Mutating a minibinder against TsaE

The target was the tRNA threonylcarbamoyladenosine biosynthesis protein TsaE: MEEAPAAAAPHDPTETRLTVTSPEQMRELGLRLAGLLRAGDLVMLTGELGAGKTTLTRGLGEGLGVRGAVTSPTFVIARVHPSLVDGPPLVHVDAYRLSGGLDDMEDLDLDVSLPDSVIVVEWGEGKVEELTDDRLEILIHRAVGDTTDEVRHVTLTGLGDRWAKADLDSLAG

The starting design was a 72-residue minibinder: MSPDARLFQRWASSGSPTRYVLRDPGGEVFYLARTRRPSIVRLRLRSGEILFVAARDIVRMLDSGEFRIELA

Structure prediction before any mutation:
Amino acid sequence: MEEAPAAAAPHDPTETRLTVTSPEQMRELGLRLAGLLRAGDLVMLTGELGAGKTTLTRGLGEGLGVRGAVTSPTFVIARVHPSLVDGPPLVHVDAYRLSGGLDDMEDLDLDVSLPDSVIVVEWGEGKVEELTDDRLEILIHRAVGDTTDEVRHVTLTGLGDRWAKADLDSLAG
Amino acid sequence: MSPDARLFQRWASSGSPTRYVLRDPGGEVFYLARTRRPSIVRLRLRSGEILFVAARDIVRMLDSGEFRIELA
């Protein structure tokens, strides 16, 4: 007796790697990425200061059609940018300013707002993974040996069922 | 600690229904609201943007005069 086909394999991560060579290309990557995002998506951004996280997020905000300038956080833990186009708001979180991980995220009502929002968390490693199993992780780092210092390597990793069939390779251009 | 900062701290740790705003030196108004914890507060701008800020940072800004607290 032949068994029924197994359920779809559990959520193998999907991954793509891109090279961007200017801040304008980083913003344009954010614009393209916004086309793949929808309410309920969580994006984790990791990269050293000056790597381009805010530039990418600005492109994301532009592509989602949200109000307000996307800037680097200063004293603000989280900023909610309402939509200008009847789309999801963008919630931009600087988790570096959080001390308690998940409990601090619940204090921001992120567990309640996630179904209706696109959430971008900078510095979220170790702090947001319990919020949802479905997330997009983006790592930005400088290219080794480039003295012009404009080149960035971007690794995008999709986790969970939400991202299992997403065409991340389409972000290459 | 300034009188504004003491008022804010009493408000933040209580259930008082009194509504306050914060005002910066440029006249921008931030509508003050509680979160589930007194350590973090929510500010709403007229634009519809929402900010979450640590209460201790609000206290510092009230002490320095970067904010004033007013009845809404």
């Amino acid at each position: 007796m032949e068994e029924a086909p197994a359920a779809a394999a559990p959520h193998d991560p999907t991954e793509t790697r891109l090279t961007v060579t200017s801040p304008e290309q980083m913003r344009e990557l954010g614009l393209r990425l916004a086309g793949l995002l929808r309410a309920g998506d969580l994006v984790m951004l990791t990269g050293e200061l000056g790597a381009g996280k805010t530039t990418l997020t600005r492109g994301l905000g532009e592509g989602l059609g949200v109000r307000g300038a996307v800037t680097s956080p200063t004293f603000v833990i989280a900023r909610v940018h309402p939509s200008l186009v009847d789309g999801p708001p963008l919630v931009h979180v600087d988790a570096y300013r959080l001390s308690g991980g998940l409990d601090d995220m619940e204090d921001l009502d992120l567990d309640v707002s996630l179904p209706d929002s696109v959430i971008v968390v900078e510095w979220g490693e170790g702090k947001v993974e319990e919020l949802t199993d479905d997330r997009l992780e983006i790592l930005i780092h400088r290219a080794v040996g480039d003295t012009t210092d404009e080149v960035r390597h971007v690794t995008l990793t999709g986790l969970g069922d939400r991202w299992a069939k997403a065409d991340l390779d389409s972000l290459a251009g | 600690m300034s009188p504004d900062a003491r008022l804010f701290q009493r408000w933040a740790s209580s259930g008082s229904p009194t509504r306050y705003v914060l005002r910066d030196p440029g006249g921008e108004v931030f509508y003050l609201a509680r979160t589930r914890r007194p350590s973090i507060v929510r500010l709403r701008l007229r634009s519809g943007e929402i900010l979450f800020v640590a209460a201790r940072d609000i206290v510092r800004m009230l002490d320095s005069g970067e904010f004033r607290i007013e009845l809404a």

The site centred on a target strand, Ile77 to Val80, flanked by loops and by an acidic helix running from Asp103 to Leu108. The binder paired its fourth strand with the target's through the backbones of Ile50 and Phe52, while its Arg36 and Arg37 faced the acidic region. All structures and changes in binding here came from a computer model's assessment of predicted interfaces, and none was measured. Each mutant was built on the best design so far, the reference, and compared with it.

We begin with E49I, which was a better predicted binder than the starting design. Glu49, on the binder's pairing strand, had only grazed the target, whereas isoleucine packed against the target's Arg67 and Arg79. Arginine has a hydrocarbon stem beneath its charge, and a compact, branched side chain probably suited both those stems and the strand. This mutant became the reference.

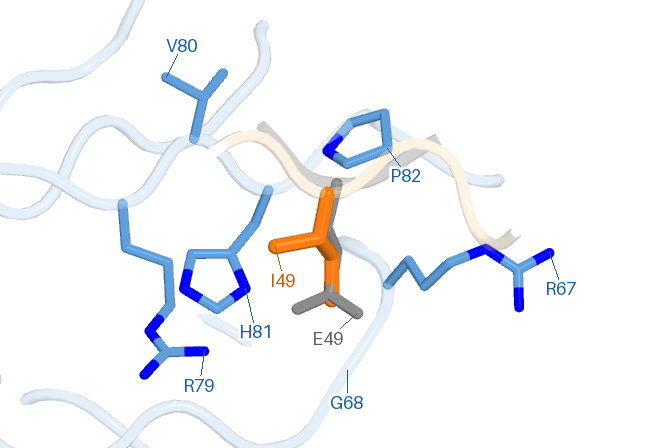
E49I near the target's Arg67 and Arg79, with the old side chain gray, the new one orange and target residues blue. Each close-up shows one of several predicted models, with close polar atoms joined by dashes; the text follows the consensus of the predictions, so the two can differ.

R42L, on the binder's third strand, left the modelled interaction essentially unchanged. Arg42 had formed a salt bridge with the target's Asp111, and leucine found no lasting partner. A new bridge from the binder's Arg36 to the target's Asp109 may have compensated. The reference stayed.

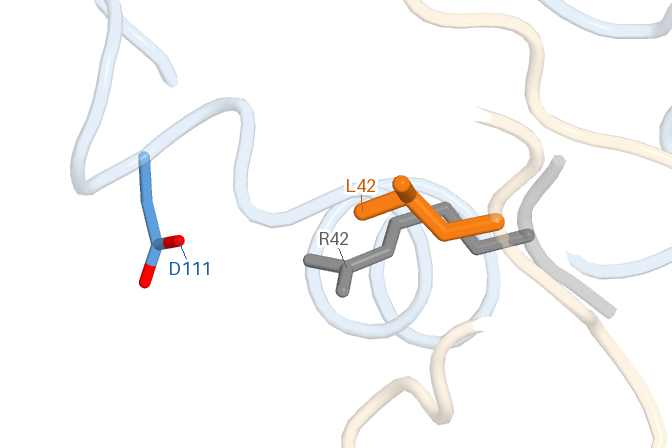
R42L beside the target's Asp111.

Next came L51F with A54R, both on the pairing strand, and predicted binding was about the same. Phenylalanine kept leucine's packing on the target's Val76 and Arg79 and also reached Ser72 and Pro73. Arg54 packed on the target's Ile77 and hydrogen-bonded to the backbone of its Arg97. The extra contact brought no net gain, and neither mutation was kept.

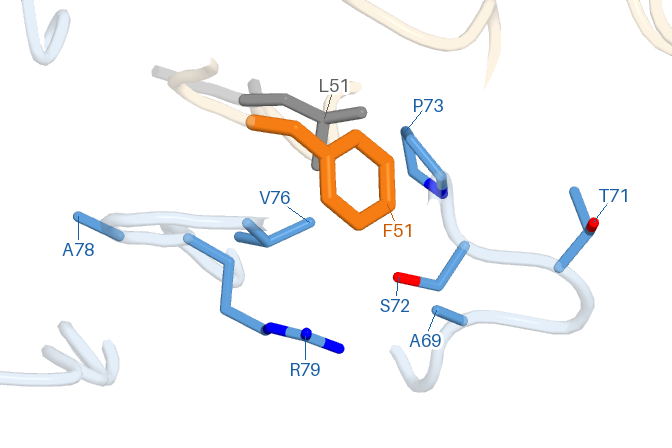
L51F among the target's Ser72, Pro73, Val76 and Arg79.

With L51K and F52M, the modelled interaction got much weaker. Met52 preserved the strand pairing and the packing on the target's Ala78 and Leu108. Lys51 still touched the target's Val76, but put a positive charge near Arg79, where leucine had packed. Repulsion was a plausible cause, though losing the ring at 52 could also have mattered.

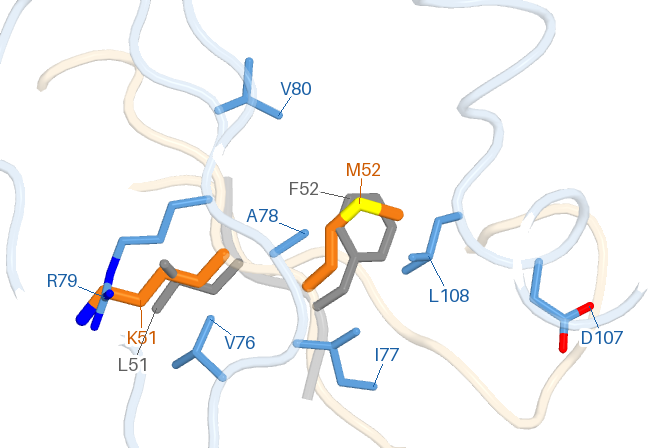
L51K and F52M along the target's Val76 to Arg79, with Leu108.

The mutant combining R37K, S47W and F52T was a poorer predicted binder. Lys37 kept the salt bridge to the target's Asp107 but lost Asp104. In a binder loop, Trp47 added packing on the target's Val70 but gave up a backbone hydrogen bond to Arg67. Thr52 retained phenylalanine's partners with a much smaller side chain. The cost could not be assigned to any one mutation.

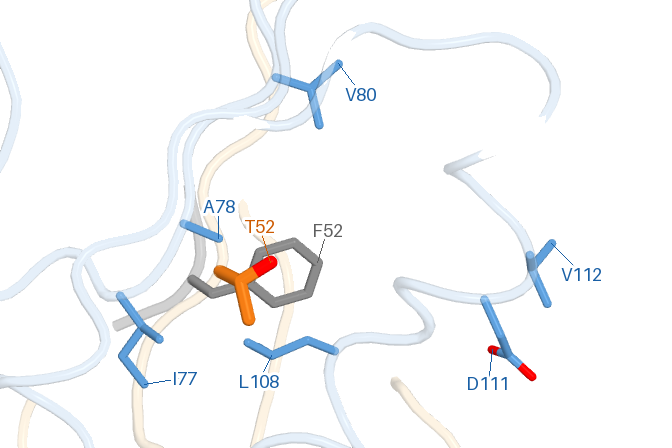
F52T facing the target's Ile77, Ala78 and Leu108.

R36A, I40V and L51A together made a far poorer predicted binder. Arg36 had hardly touched the target in this reference, and Val40 still packed on the target's Ile77, adding Leu108. Ala51, however, no longer reached the target's Arg79, and the neighbouring Ile50 lost its packing on Val80. Thinner packing along the strand seemed the likeliest explanation, although it was not isolated.

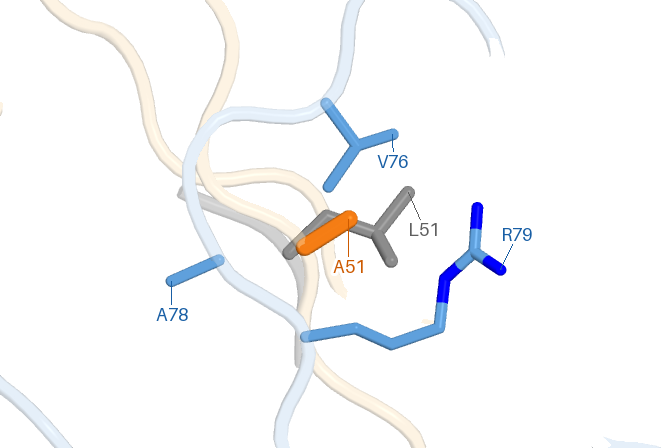
L51A opposite the target's Val76 and Arg79.

R37S made no appreciable difference to predicted binding. Serine still touched the target's Asp107, but arginine's salt bridges to Asp104 and Asp107 disappeared, while the binder's Arg36 picked up Asp109. In this reference, then, the charge at 37 appeared dispensable. The mutation was not retained.

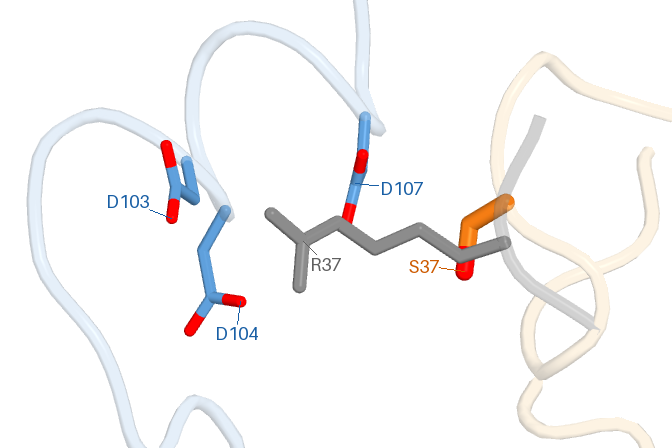
R37S near the target's Asp103, Asp104 and Asp107.

When S47A, G48M and I49M were combined, the modelled interaction weakened sharply. Ala47 kept serine's contacts, and Met48, like glycine, only brushed the target. Met49 left the target's Arg67 and Arg79 for His81, abandoning the packing that isoleucine had brought. Replacing glycine may also have strained the start of the binder's strand.

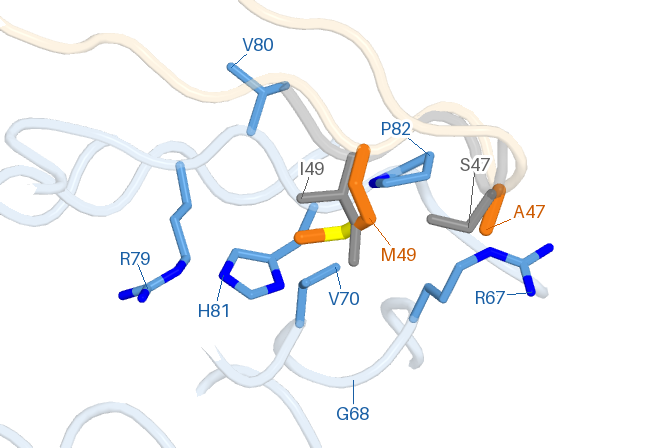
I49M and S47A near the target's Arg67, Arg79 and His81.

I40K, I58V and M61T jointly strengthened the modelled interaction. On the binder's third strand, Lys40 kept isoleucine's packing on the target's Ile77 and added salt bridges to Asp104 and Asp107. Lysine's long stem and charged tip plausibly suited this border between nonpolar and acidic surfaces. In the binder's second helix, Thr61 packed on the target's Phe75, which methionine had not steadily done in this reference, and position 58 stayed out of contact. Arg36 also gained salt bridges, while Arg37 lost the target's Asp104. The credit was shared, and all three mutations entered the new reference.

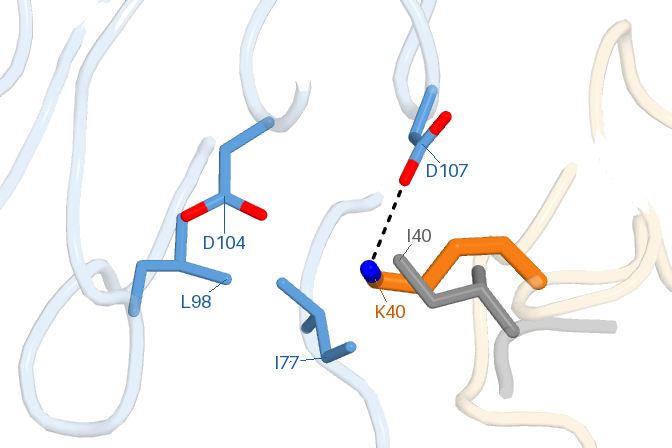
I40K beside the target's Ile77, Asp104 and Asp107.

R36K, R37K and S39K, all in one binder loop, gave a poorer predicted binder. Arg36 had bridged to the target's Asp109 and Asp111, Arg37 to Asp103, Glu106 and Asp107, and Ser39 had hydrogen-bonded to Asp107. The lysines held none of these contacts. Positive charge alone was apparently insufficient, perhaps because arginine's broad head can share hydrogen bonds among several acceptors.

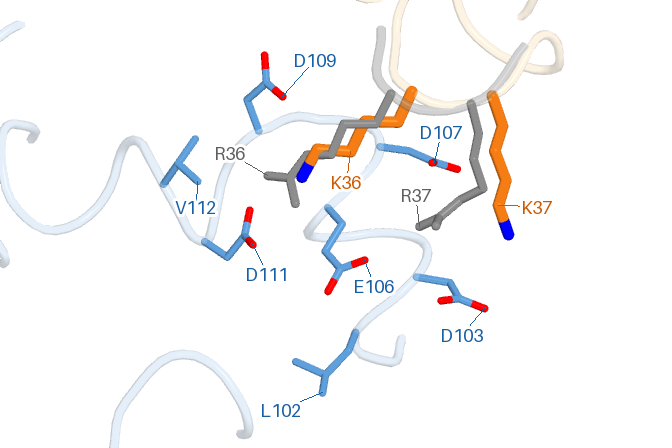
R36K and R37K facing the target's Asp103, Glu106, Asp107 and Asp109.

The pair R37Q and D57H weakened the modelled interaction considerably. Gln37 touched the target's Asp107 and made a backbone hydrogen bond to it, but arginine's salt bridges were gone. His57 packed on the target's Phe75 as aspartate had, yet the binder's Thr61 lost Phe75 and its Phe30 lost Pro73. Since serine had been tolerated at 37, either that arginine mattered more in this reference or histidine contributed to the damage.

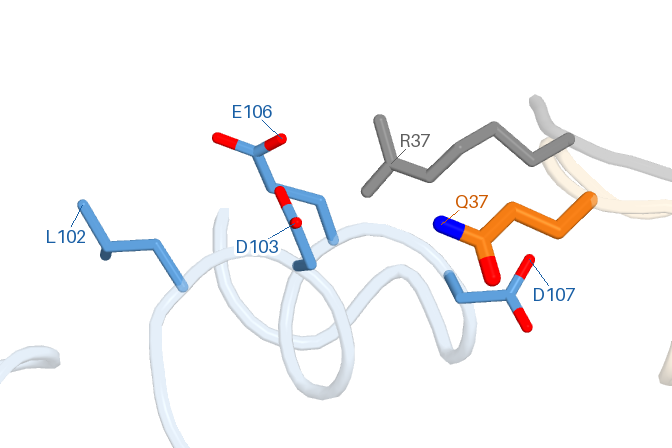
R37Q near the target's Asp103, Glu106 and Asp107.

F52T, now on its own, was a much poorer predicted binder. The backbone pairing with the target's Ile77 and Ala78 survived, but threonine packed only on Leu108, where phenylalanine had also covered Ala78 and Asp109. The ring probably filled the space between the target's strand and helix.

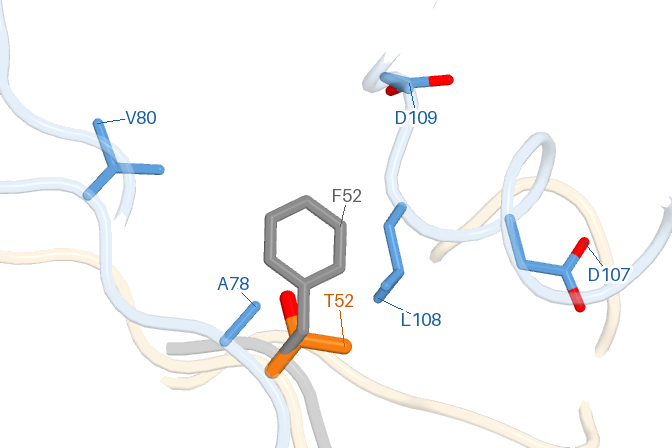
F52T between the target's Ala78, Leu108 and Asp109.

With T35V and F52Y, the modelled interaction got stronger. Tyr52 kept the ring's packing and added a hydrogen bond to the target's Asp109, a natural partner for its hydroxyl. In the binder's loop, Val35 packed on the target's Asp107, which threonine had only skimmed. The binder's Asp24 gained a hydrogen bond to the target's Ser72, and Arg36 traded Asp109 and Asp111 for Asp103 and Glu106. Either mutation could have helped, and both were carried into the new reference.

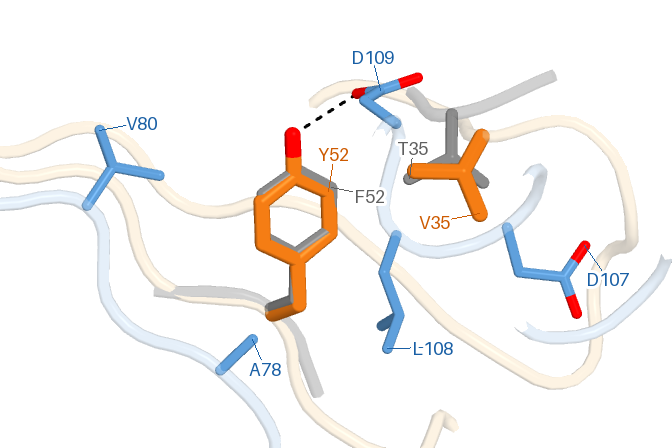
F52Y and T35V near the target's Ala78, Asp107, Leu108 and Asp109.

L45F with I49W was a poorer predicted binder. Phe45, like leucine, scarcely met the target. Trp49 spread from the target's Arg67 onto Gly68, Arg79 and His81, but the binder's Asp24 lost its bond to Ser72 and Leu51 came off Pro73. The added bulk may have shifted the binder away from that target loop.

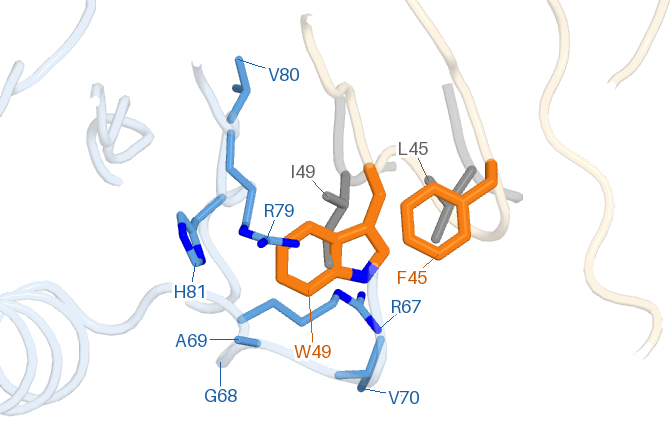
I49W and L45F near the target's Arg67, Val70, Arg79 and His81.

Y52I made the modelled interaction weaker. Isoleucine maintained the strand pairing and the packing on the target's Ala78 and Leu108, but neither packed on Asp109 nor hydrogen-bonded to it. The binder's Val35 and Asp24 also lost their contacts. As with threonine, a side chain without the ring seemed too short for this space.

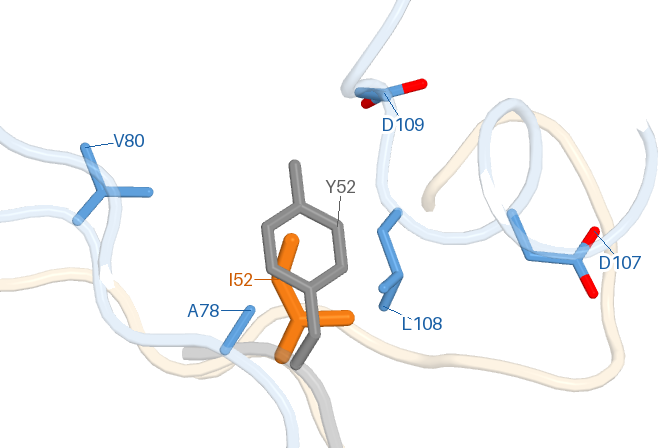
Y52I facing the target's Ala78, Leu108 and Asp109.

The best design overall carried T35V, I40K, E49I, F52Y, I58V and M61T. It was a far better predicted binder than the starting design, with a confidently modelled interface.

Its sequence was: MSPDARLFQRWASSGSPTRYVLRDPGGEVFYLARVRRPSKVRLRLRSGIILYVAARDVVRTLDSGEFRIELA

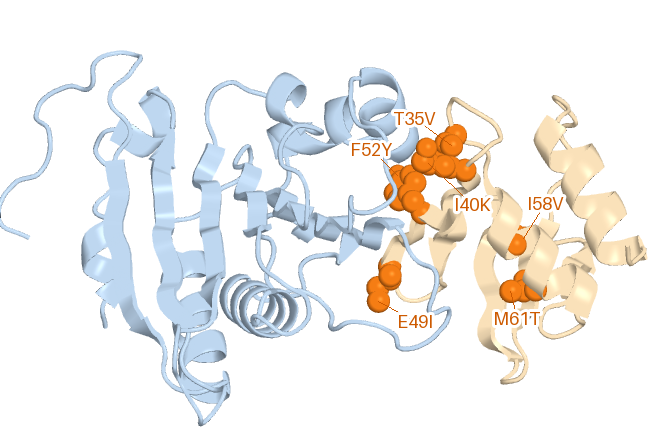
The final complex, with the target pale blue, the binder pale orange and side chains that differ from the start as orange spheres.

So what did this target want? The predictions favored backbone pairing of binder positions 50 and 52 with the target's Ile77 to Val80, supported by well-fitted side chains. That meant compact, branched isoleucine at 49 against Arg67, leucine or phenylalanine at 51 over Val76 and Arg79, and an aromatic ring at 52, with tyrosine able to bond to Asp109. Toward the acidic helix, they favored lysine at 40 and arginines at 36 and 37, although 37 had tolerated serine before Lys40 arrived. Val35 and Thr61 added peripheral packing, but neither they nor Lys40 were tested alone.

The clearest thing to avoid was removing the ring at 52. On the evidence of combined mutations, the predictions also disfavored lysine or alanine at 51, methionine or tryptophan at 49, and lysines in place of the loop arginines.